# Reading a nanobody interface on isochorismatase

A tyrosine stands on the strands of this binding site, offering a ring to pack against and a hydroxyl for hydrogen bonding. It belongs to an isochorismatase from Burkholderiaceae, and the binder facing it is a nanobody. Every structure and binding effect here is computed rather than measured.

Target sequence: MNRVTPIQHSPYTVSVYPIEQEPGLWFATYMIAEYRNGAERIVANVAMRHDTHRSEARARQAARRAGEHAAARLRQQ

Starting nanobody: QLQLVESGGGLVQAGGSMRLSCAASRNIHSFMMGWHRQAPGKQRELVAKISSIFTNYADSVKGRFTISRDNTKNTVYLQMNSLKVEDTAVYYCAAHGLFSGRIYWGQGTQVTVSS

Here is the predicted structure of the unmutated complex.
């Protein structure tokens, strides 16, 4: 019999916002917000300046991976 | 909602300087803030944008314009130096919510550069 376990609500949300510094040069950038009692607190805002990409899509994918990894570590604390 | 109010526009001679301000109704930590401009008969174009870790400028204004922000006042500035007649436009403050994806605009402020 499958039991429904309550989902523990994560307070951390990741936003990715790749930046094109010059044509064809994209930085993977992410932000993490903590939401508590209706309040928003920015706990990370990271530009991966040494890991450049030739497209927005690739930078977005890299930022998502890095941001979700960082958020997972915050949830373990 | 986020409300944006621009100020500081007006008439200035070519070669002169002017500073625009954009006051936000709440903190701007999770926003990419920007200045856009629209000259008569032209499409609105990005002039500069800023987050807490990044700035970017249109090529036409690099070295002449500086965007900055004061998070304690929820205000973004555009310092415009070495103004040219082609800088004449309505300047709009914009805020792009990095989590919501929504874009908020101010009412615009006119900048007129006379020769």
């Amino acid at each position: 019999m499958n039991r429904v376990t309550p989902i523990q609500h994560s307070p951390y949300t990741v936003s990715v916002y790749p930046i094109e510094q010059e044509p064809g040069l994209w930085f993977a950038t992410y932000m993490i917000a903590e939401y508590r009692n209706g309040a928003e607190r920015i706990v990370a805002n990271v530009a991966m300046r040494h890991d450049t990409h030739r497209s927005e899509a690739r930078a977005r994918q890299a930022a998502r991976r890095a941001g979700e990894h960082a958020a997972a570590r915050l949830r373990q604390q | 909602q986020l409300q944006l109010v621009e100020s500081g526009g007006g008439l200035v001679q070519a070669g002169g300087s002017m500073r625009l301000s954009c006051a936000a109704s709440r903190n701007i930590h999770s926003f990419m803030m920007g200045w856009h401009r629209q000259a008569p008969g032209k499409q609105r174009e990005l002039v500069a944008k800023i987050s807490s870790i990044f700035t970017n400028y249109a090529d036409s204004v690099k070295g002449r314009f500086t965007i900055s922000r004061d998070n304690t006042k929820n205000t973004v500035y555009l310092q415009m130096n070495s103004l040219k007649v082609e800088d004449t436009a309505v300047y709009y403050c914009a805020a792009h919510g990095l989590f919501s994806g929504r874009i908020y605009w101010g009412q615009g402020t006119q900048v007129t550069v006379s020769s």

Numbering runs sequentially along each chain, without an antibody scheme. The tyrosine is the target's Tyr17, initially contacted by the binder's Met32 in CDR1 and Leu98 in CDR3. Nearby, binder Phe99 lies across two target strands. Each design is made from, and compared with, the best so far, called the reference.

## Design 1: H29R+S51V+I53L

What does H29R+S51V+I53L do to the interaction with the target?

Prediction: It loosens it greatly.

In the reference, binder Ile53 in CDR2 rests against target Asn45, Val46 and Ala47 and makes a backbone hydrogen bond to Arg49. Binder His29 and Ser51 only graze the target. The variant cannot be placed reliably, and no single substitution can be blamed.

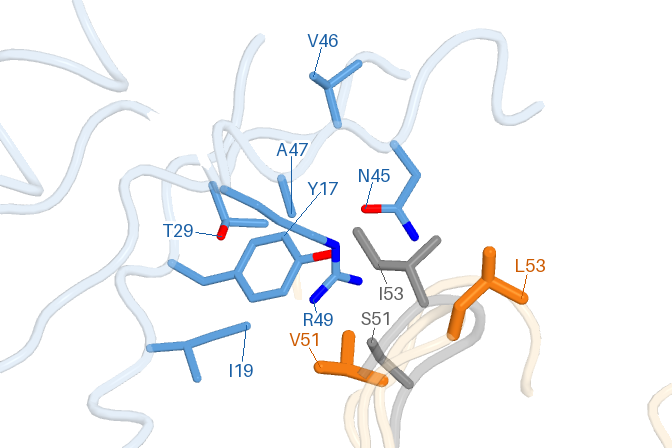
I53L and S51V overlaid on the reference pose, with old side chains gray, new ones orange, and target residues including Tyr17, Asn45 and Arg49 blue. The close-ups each come from a single predicted structure, whose polar contacts are dashed; only those that persist from model to model count as bonds in the text.

## Design 2: I53E

What consequence does I53E have for binding?

Prediction: Binding becomes much weaker.

No dependable complex emerges. In this background, binder Ile53 fits against target Asn45, Val46 and Ala47, and a charged glutamate may be costly to accommodate where a hydrophobic side chain is packed.

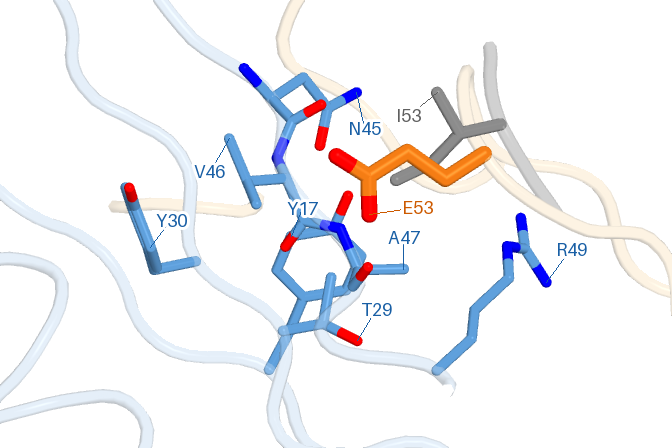
I53E overlaid on the reference pose near target Asn45, Val46, Ala47 and Arg49.

## Design 3: N56K

Would N56K make the binder better?

Prediction: Probably, yes.

Binder Asn56 in CDR2 hardly reaches target Glu20 and Gln21. Lysine donates a hydrogen bond to the Glu20 backbone, so its extra length plausibly explains the gain. N56K enters the reference.

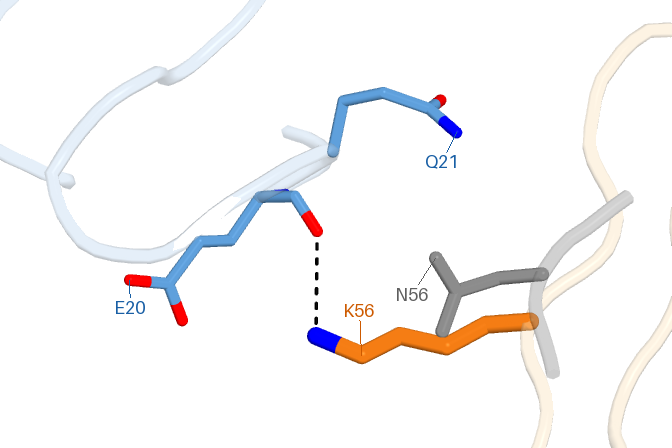
N56K beside target Glu20 and Gln21.

## Design 4: S52G+F99I

Say we build in S52G+F99I. Gain, loss, or no real change in binding?

Prediction: A large loss.

Binder Ser52 in CDR2 hydrogen-bonds to target Asn45, while binder Phe99 covers target Thr13 through Ser15 and Met31 through Ala33. The variant lacks both the hydroxyl and the broad ring, and its placement is uncertain. Either removal could be responsible.

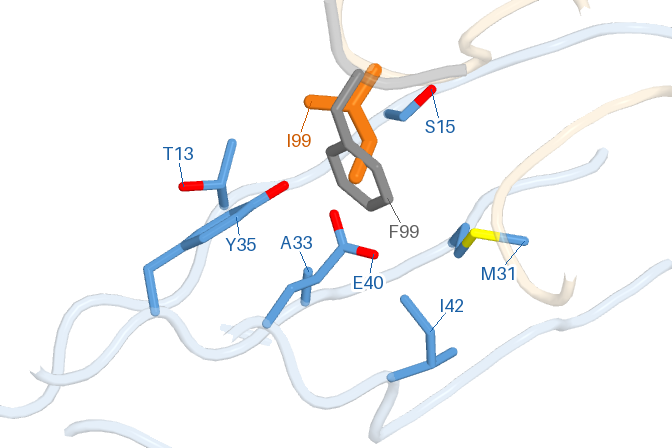
F99I overlaid on the reference pose among target Thr13, Ser15, Met31 and Ala33.

## Design 5: H29G+S30L

What does H29G+S30L do to the interaction?

Prediction: It loosens it.

In CDR1, binder position 29 skims target Met31 and Ile42 with either residue. Binder Ser30 hydrogen-bonds to target Glu40, whereas leucine only packs against Glu40 and Ile42. Depriving that carboxylate of a polar partner may be the cost, although the substitutions are not separated.

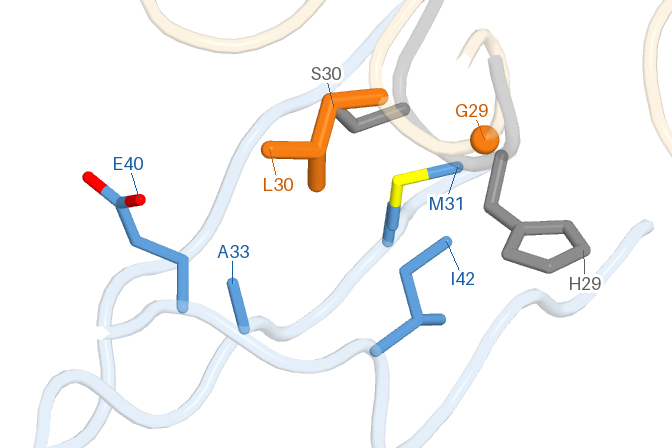
S30L and H29G near target Met31, Glu40 and Ile42.

## Design 6: H29Y+I53F+F99Y

How does binding respond to H29Y+I53F+F99Y?

Prediction: It becomes far weaker.

Each binder CDR receives a larger side chain, including at positions 53 and 99, which already lie against the target's strands. Crowding or burial of a new hydroxyl could be at fault, but without a trustworthy pose the cause stays open.

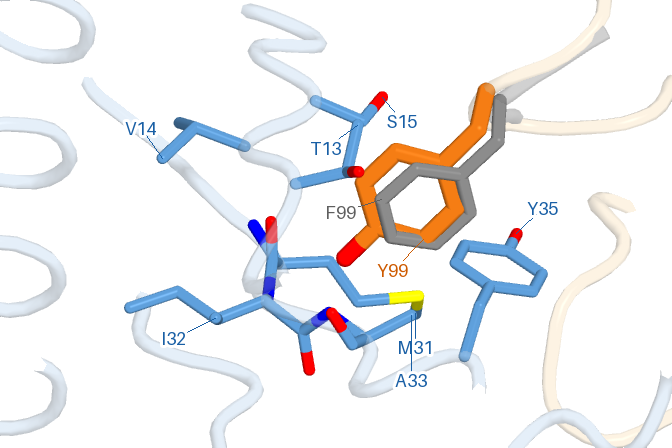
F99Y overlaid on the reference pose by target Thr13, Ser15, Met31 and Ala33.

## Design 7: S52K+K56N

Would S52K+K56N improve the binder?

Prediction: Probably not; it looks far worse.

The replaced CDR2 residues hydrogen-bond to target Asn45 and the Glu20 backbone, and the variant finds no convincing position. Since K56N merely restores the starting residue, suspicion falls on S52K, which puts a long, charged side chain where a small one sits.

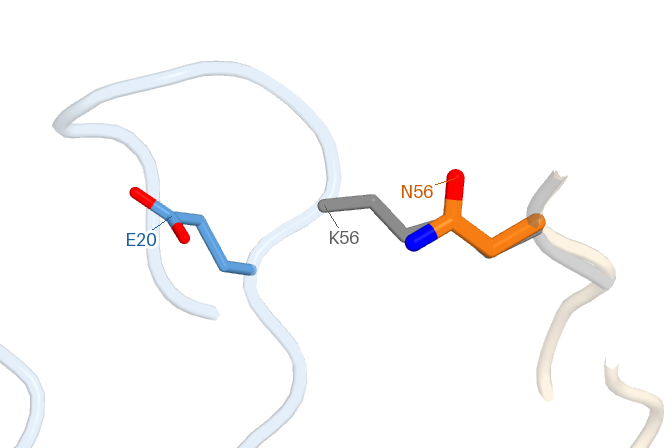
K56N overlaid on the reference pose beside target Glu20.

## Design 8: F54Y

Suppose we introduce F54Y. Gain, loss, or no real change?

Prediction: A loss.

Binder Phe54 in CDR2 lies against target Ile19 and Gln21. Tyrosine keeps only the Ile19 contact, suggesting that in this reference the added hydroxyl disturbs packing without gaining a partner.

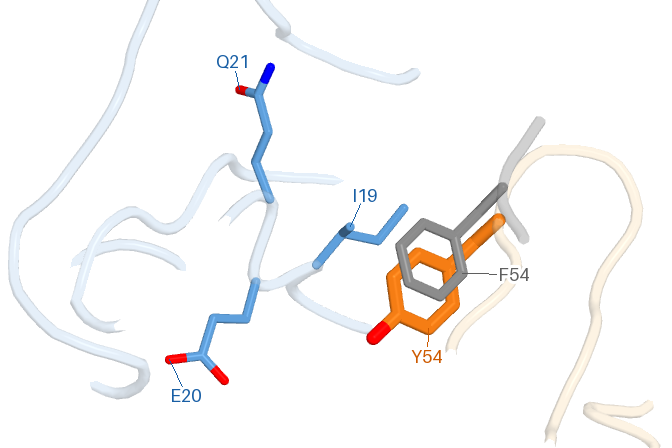
F54Y near target Ile19, Glu20 and Gln21.

## Design 9: M32V

What does M32V do to the interaction?

Prediction: It tightens it.

Methionine and valine both meet target Tyr17 from CDR1. With valine, binder Lys49 also packs against Tyr17 and hydrogen-bonds to it, while binder Phe54 reaches target Thr29. The shorter side chain seems to let its neighbours settle closer. M32V is carried forward.

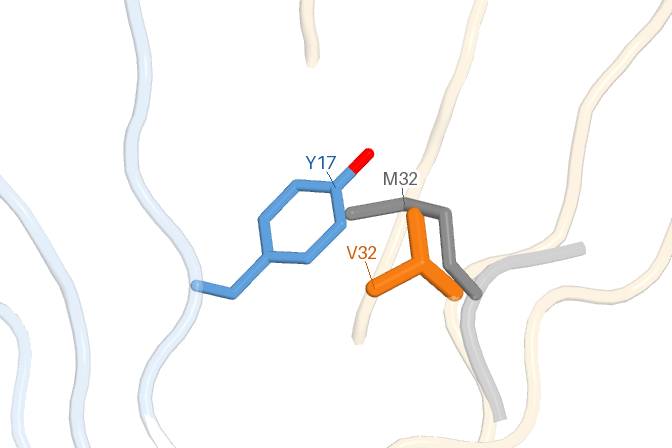
M32V beside target Tyr17.

## Design 10: V32I+F54V+H96I

What consequence does V32I+F54V+H96I have for binding?

Prediction: Binding becomes much weaker.

All three binder residues, one from each CDR, touch target Tyr17 in the reference, and Phe54 also covers target Ile19 and Thr29. Losing two rings may undo this cluster, but the variant has no reliable pose to show which substitution matters.

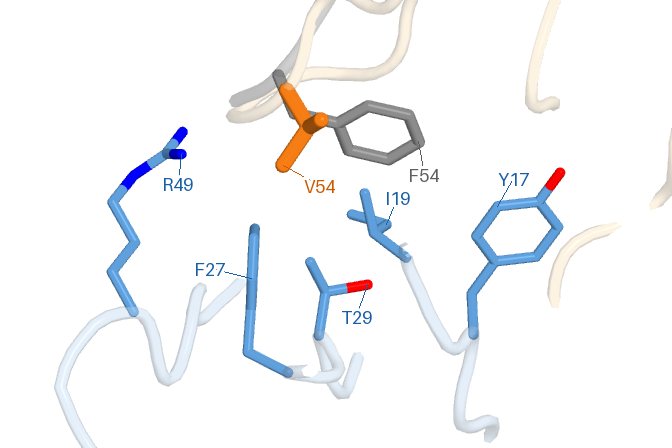
F54V overlaid on the reference pose among target Tyr17, Ile19, Phe27 and Thr29.

## Design 11: H29D+S51V+I103D

Would H29D+S51V+I103D make the binder better?

Prediction: Probably, yes.

Binder Val51 packs against target Tyr17, where serine has no lasting contact. Binder position 29 stays marginal, and 103 in CDR3 has no steady partner either way. Binder Ser30, Ser52 and Phe54 gain packing with target Ile42, Tyr17 and Phe27 respectively, while binder Val32 and Lys49 release Tyr17. Valine's nonpolar surface may help, but the credit belongs to the set, and all three join the reference.

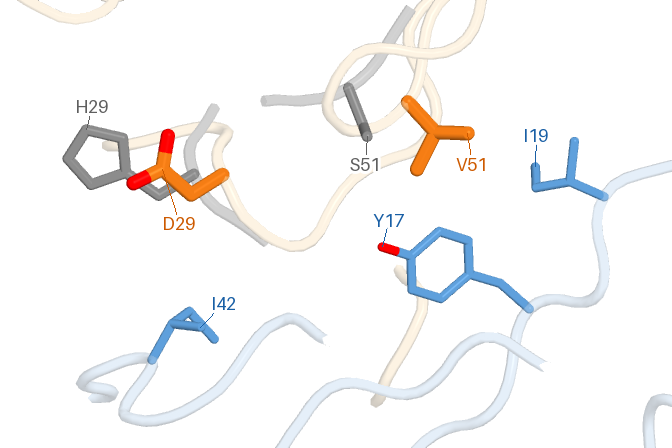
H29D and S51V with target Tyr17, Ile19 and Ile42.

## Design 12: D29G+F54Y

Say we make D29G+F54Y. Gain, loss, or no real change?

Prediction: No real change.

Binder Tyr54 keeps the packing with target Ile19, Phe27 and Arg49, gives up Ala47 and adds a hydrogen bond to Arg49. Binder position 29 remains peripheral, and binder Ser30 slips off target Ile42. The gains and losses may cancel.

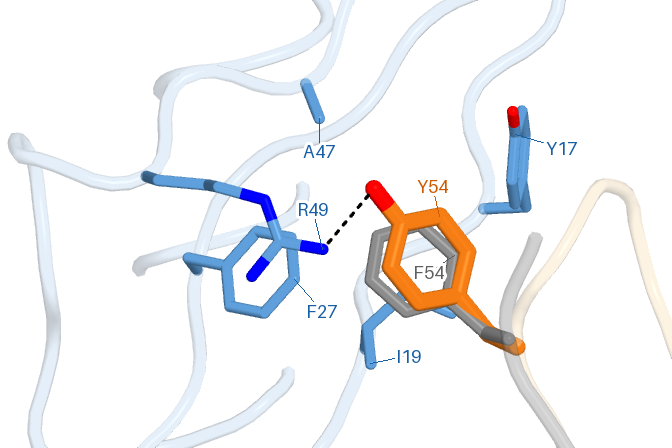
F54Y among target Ile19, Phe27, Ala47 and Arg49.

## Design 13: D29I+I53E

What does D29I+I53E do to the interaction?

Prediction: It tightens it.

Binder Ile29 packs against target Ile42, which aspartate only brushes, and binder Glu53 forms a salt bridge with target Arg49. Target Tyr17 regains binder Val32 and Lys49 but loses binder Ser52, and binder Phe54 recovers target Thr29.

Why the contrast with design 2? In the present reference, Ile53 merely grazes Arg49, so glutamate probably has little packing to disrupt. D29I may also contribute, and both are kept.

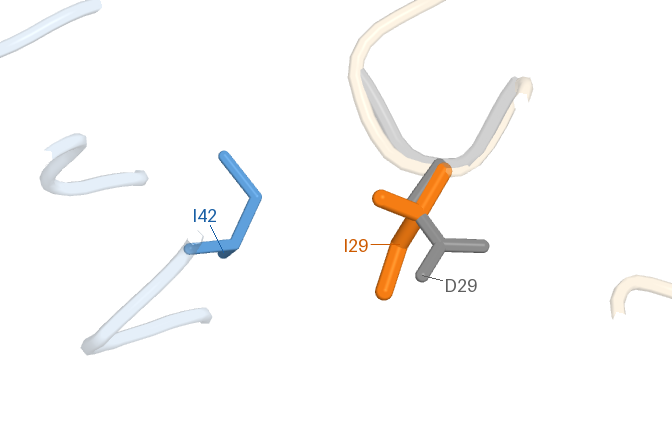
D29I beside target Ile42.

## Design 14: F54Y

What consequence does F54Y alone have in this reference?

Prediction: Essentially none; binding is about the same.

Binder Tyr54 hydrogen-bonds to target Arg49 but lacks phenylalanine's contacts with target Thr29 and Ala47. This looks like an even trade, unlike design 8, where no such bond forms. Phe54 stays.

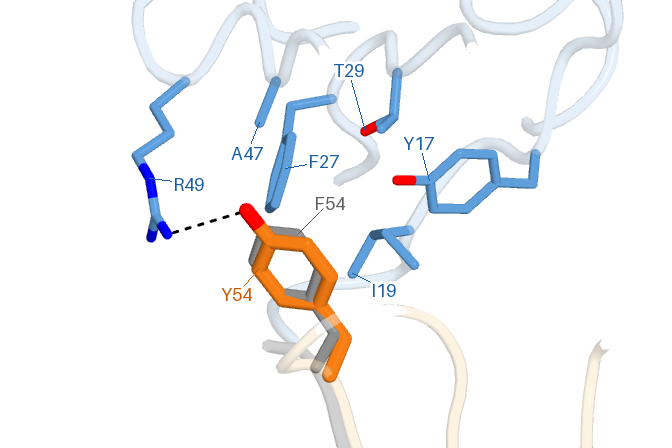
F54Y with target Phe27, Thr29, Ala47 and Arg49.

## Design 15: S52P

Would S52P improve the binder?

Prediction: Probably not; it looks worse.

Proline touches target Asn45 but cannot supply serine's hydrogen bond, and it may constrain CDR2. Binder Phe54 also loses target Thr29. Binder Lys56 regains its bond to the target's Glu20 backbone, apparently too little to compensate.

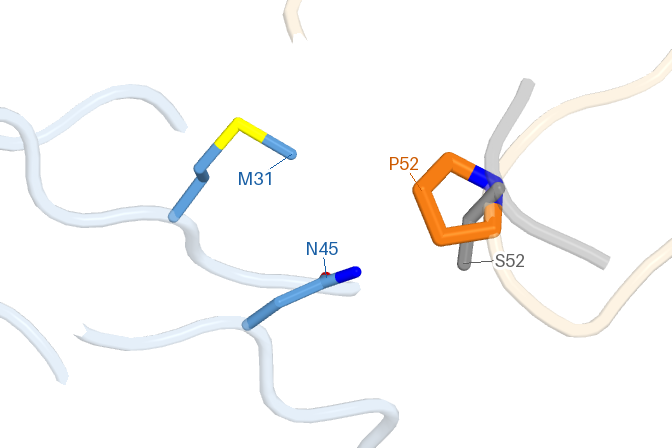
S52P near target Met31 and Asn45.

## Design 16: S30A+F54Y

Suppose we introduce S30A+F54Y. Gain, loss, or no real change?

Prediction: A loss.

Binder Ala30 still meets target Ile42 but cannot hydrogen-bond to Glu40. Target Tyr17 exchanges binder Val32 and Lys49 for Ser52. Binder Tyr54 makes the same trade as in design 14, where it is neutral, so the loss points to S30A and its missing hydroxyl.

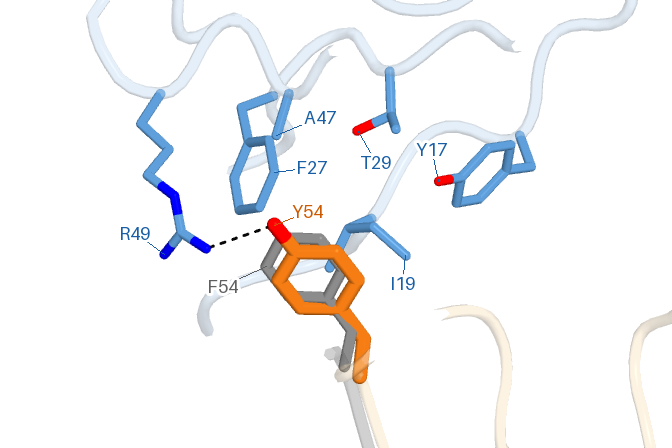
F54Y surrounded by target Ile19, Phe27, Thr29 and Arg49.

## What this target asks of a binder

Design 13 is the best overall, with a confidently modelled interface and far better predicted binding than the start. It carries H29I+M32V+S51V+I53E+N56K+I103D.

Final nanobody: QLQLVESGGGLVQAGGSMRLSCAASRNIISFVMGWHRQAPGKQRELVAKIVSEFTKYADSVKGRFTISRDNTKNTVYLQMNSLKVEDTAVYYCAAHGLFSGRDYWGQGTQVTVSS

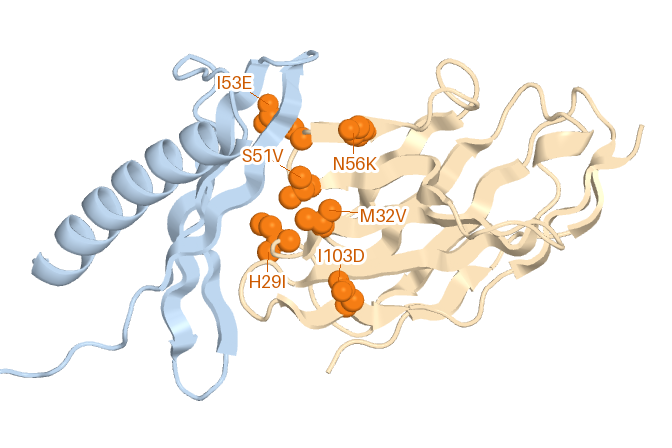
The whole final complex, with the target pale blue, the binder pale orange and side chains that differ from the start as orange spheres.

The predictions favor nonpolar cover for the target's strands. Binder Val32, Val51 and Leu98 surround target Tyr17, and binder Ile29 meets target Ile42. Two binder rings spread more widely: Phe54 over the target patch around Ile19, Phe27 and Thr29, and Phe99 over that around Val14, Met31 and Ala33.

They also favor matched polar partners. The binder's small Ser30 and Ser52 hydrogen-bond to target Glu40 and Asn45, binder Lys49 bonds to Tyr17, and Leu98 makes a backbone bond to target Ser15. Binder Arg26 and Glu53 form salt bridges with target Glu40 and Arg49. Lysine is preferred to asparagine at binder position 56, though its contact comes and goes.

The predictions discourage giving up either serine's hydrogen bond. Replacing the binder's rings with branched aliphatic residues also looks risky, though that evidence comes only from combined substitutions, and tyrosine at 54 at best matches phenylalanine. A charge at binder position 53 appears to suit only a setting where it reaches target Arg49 without displacing close packing.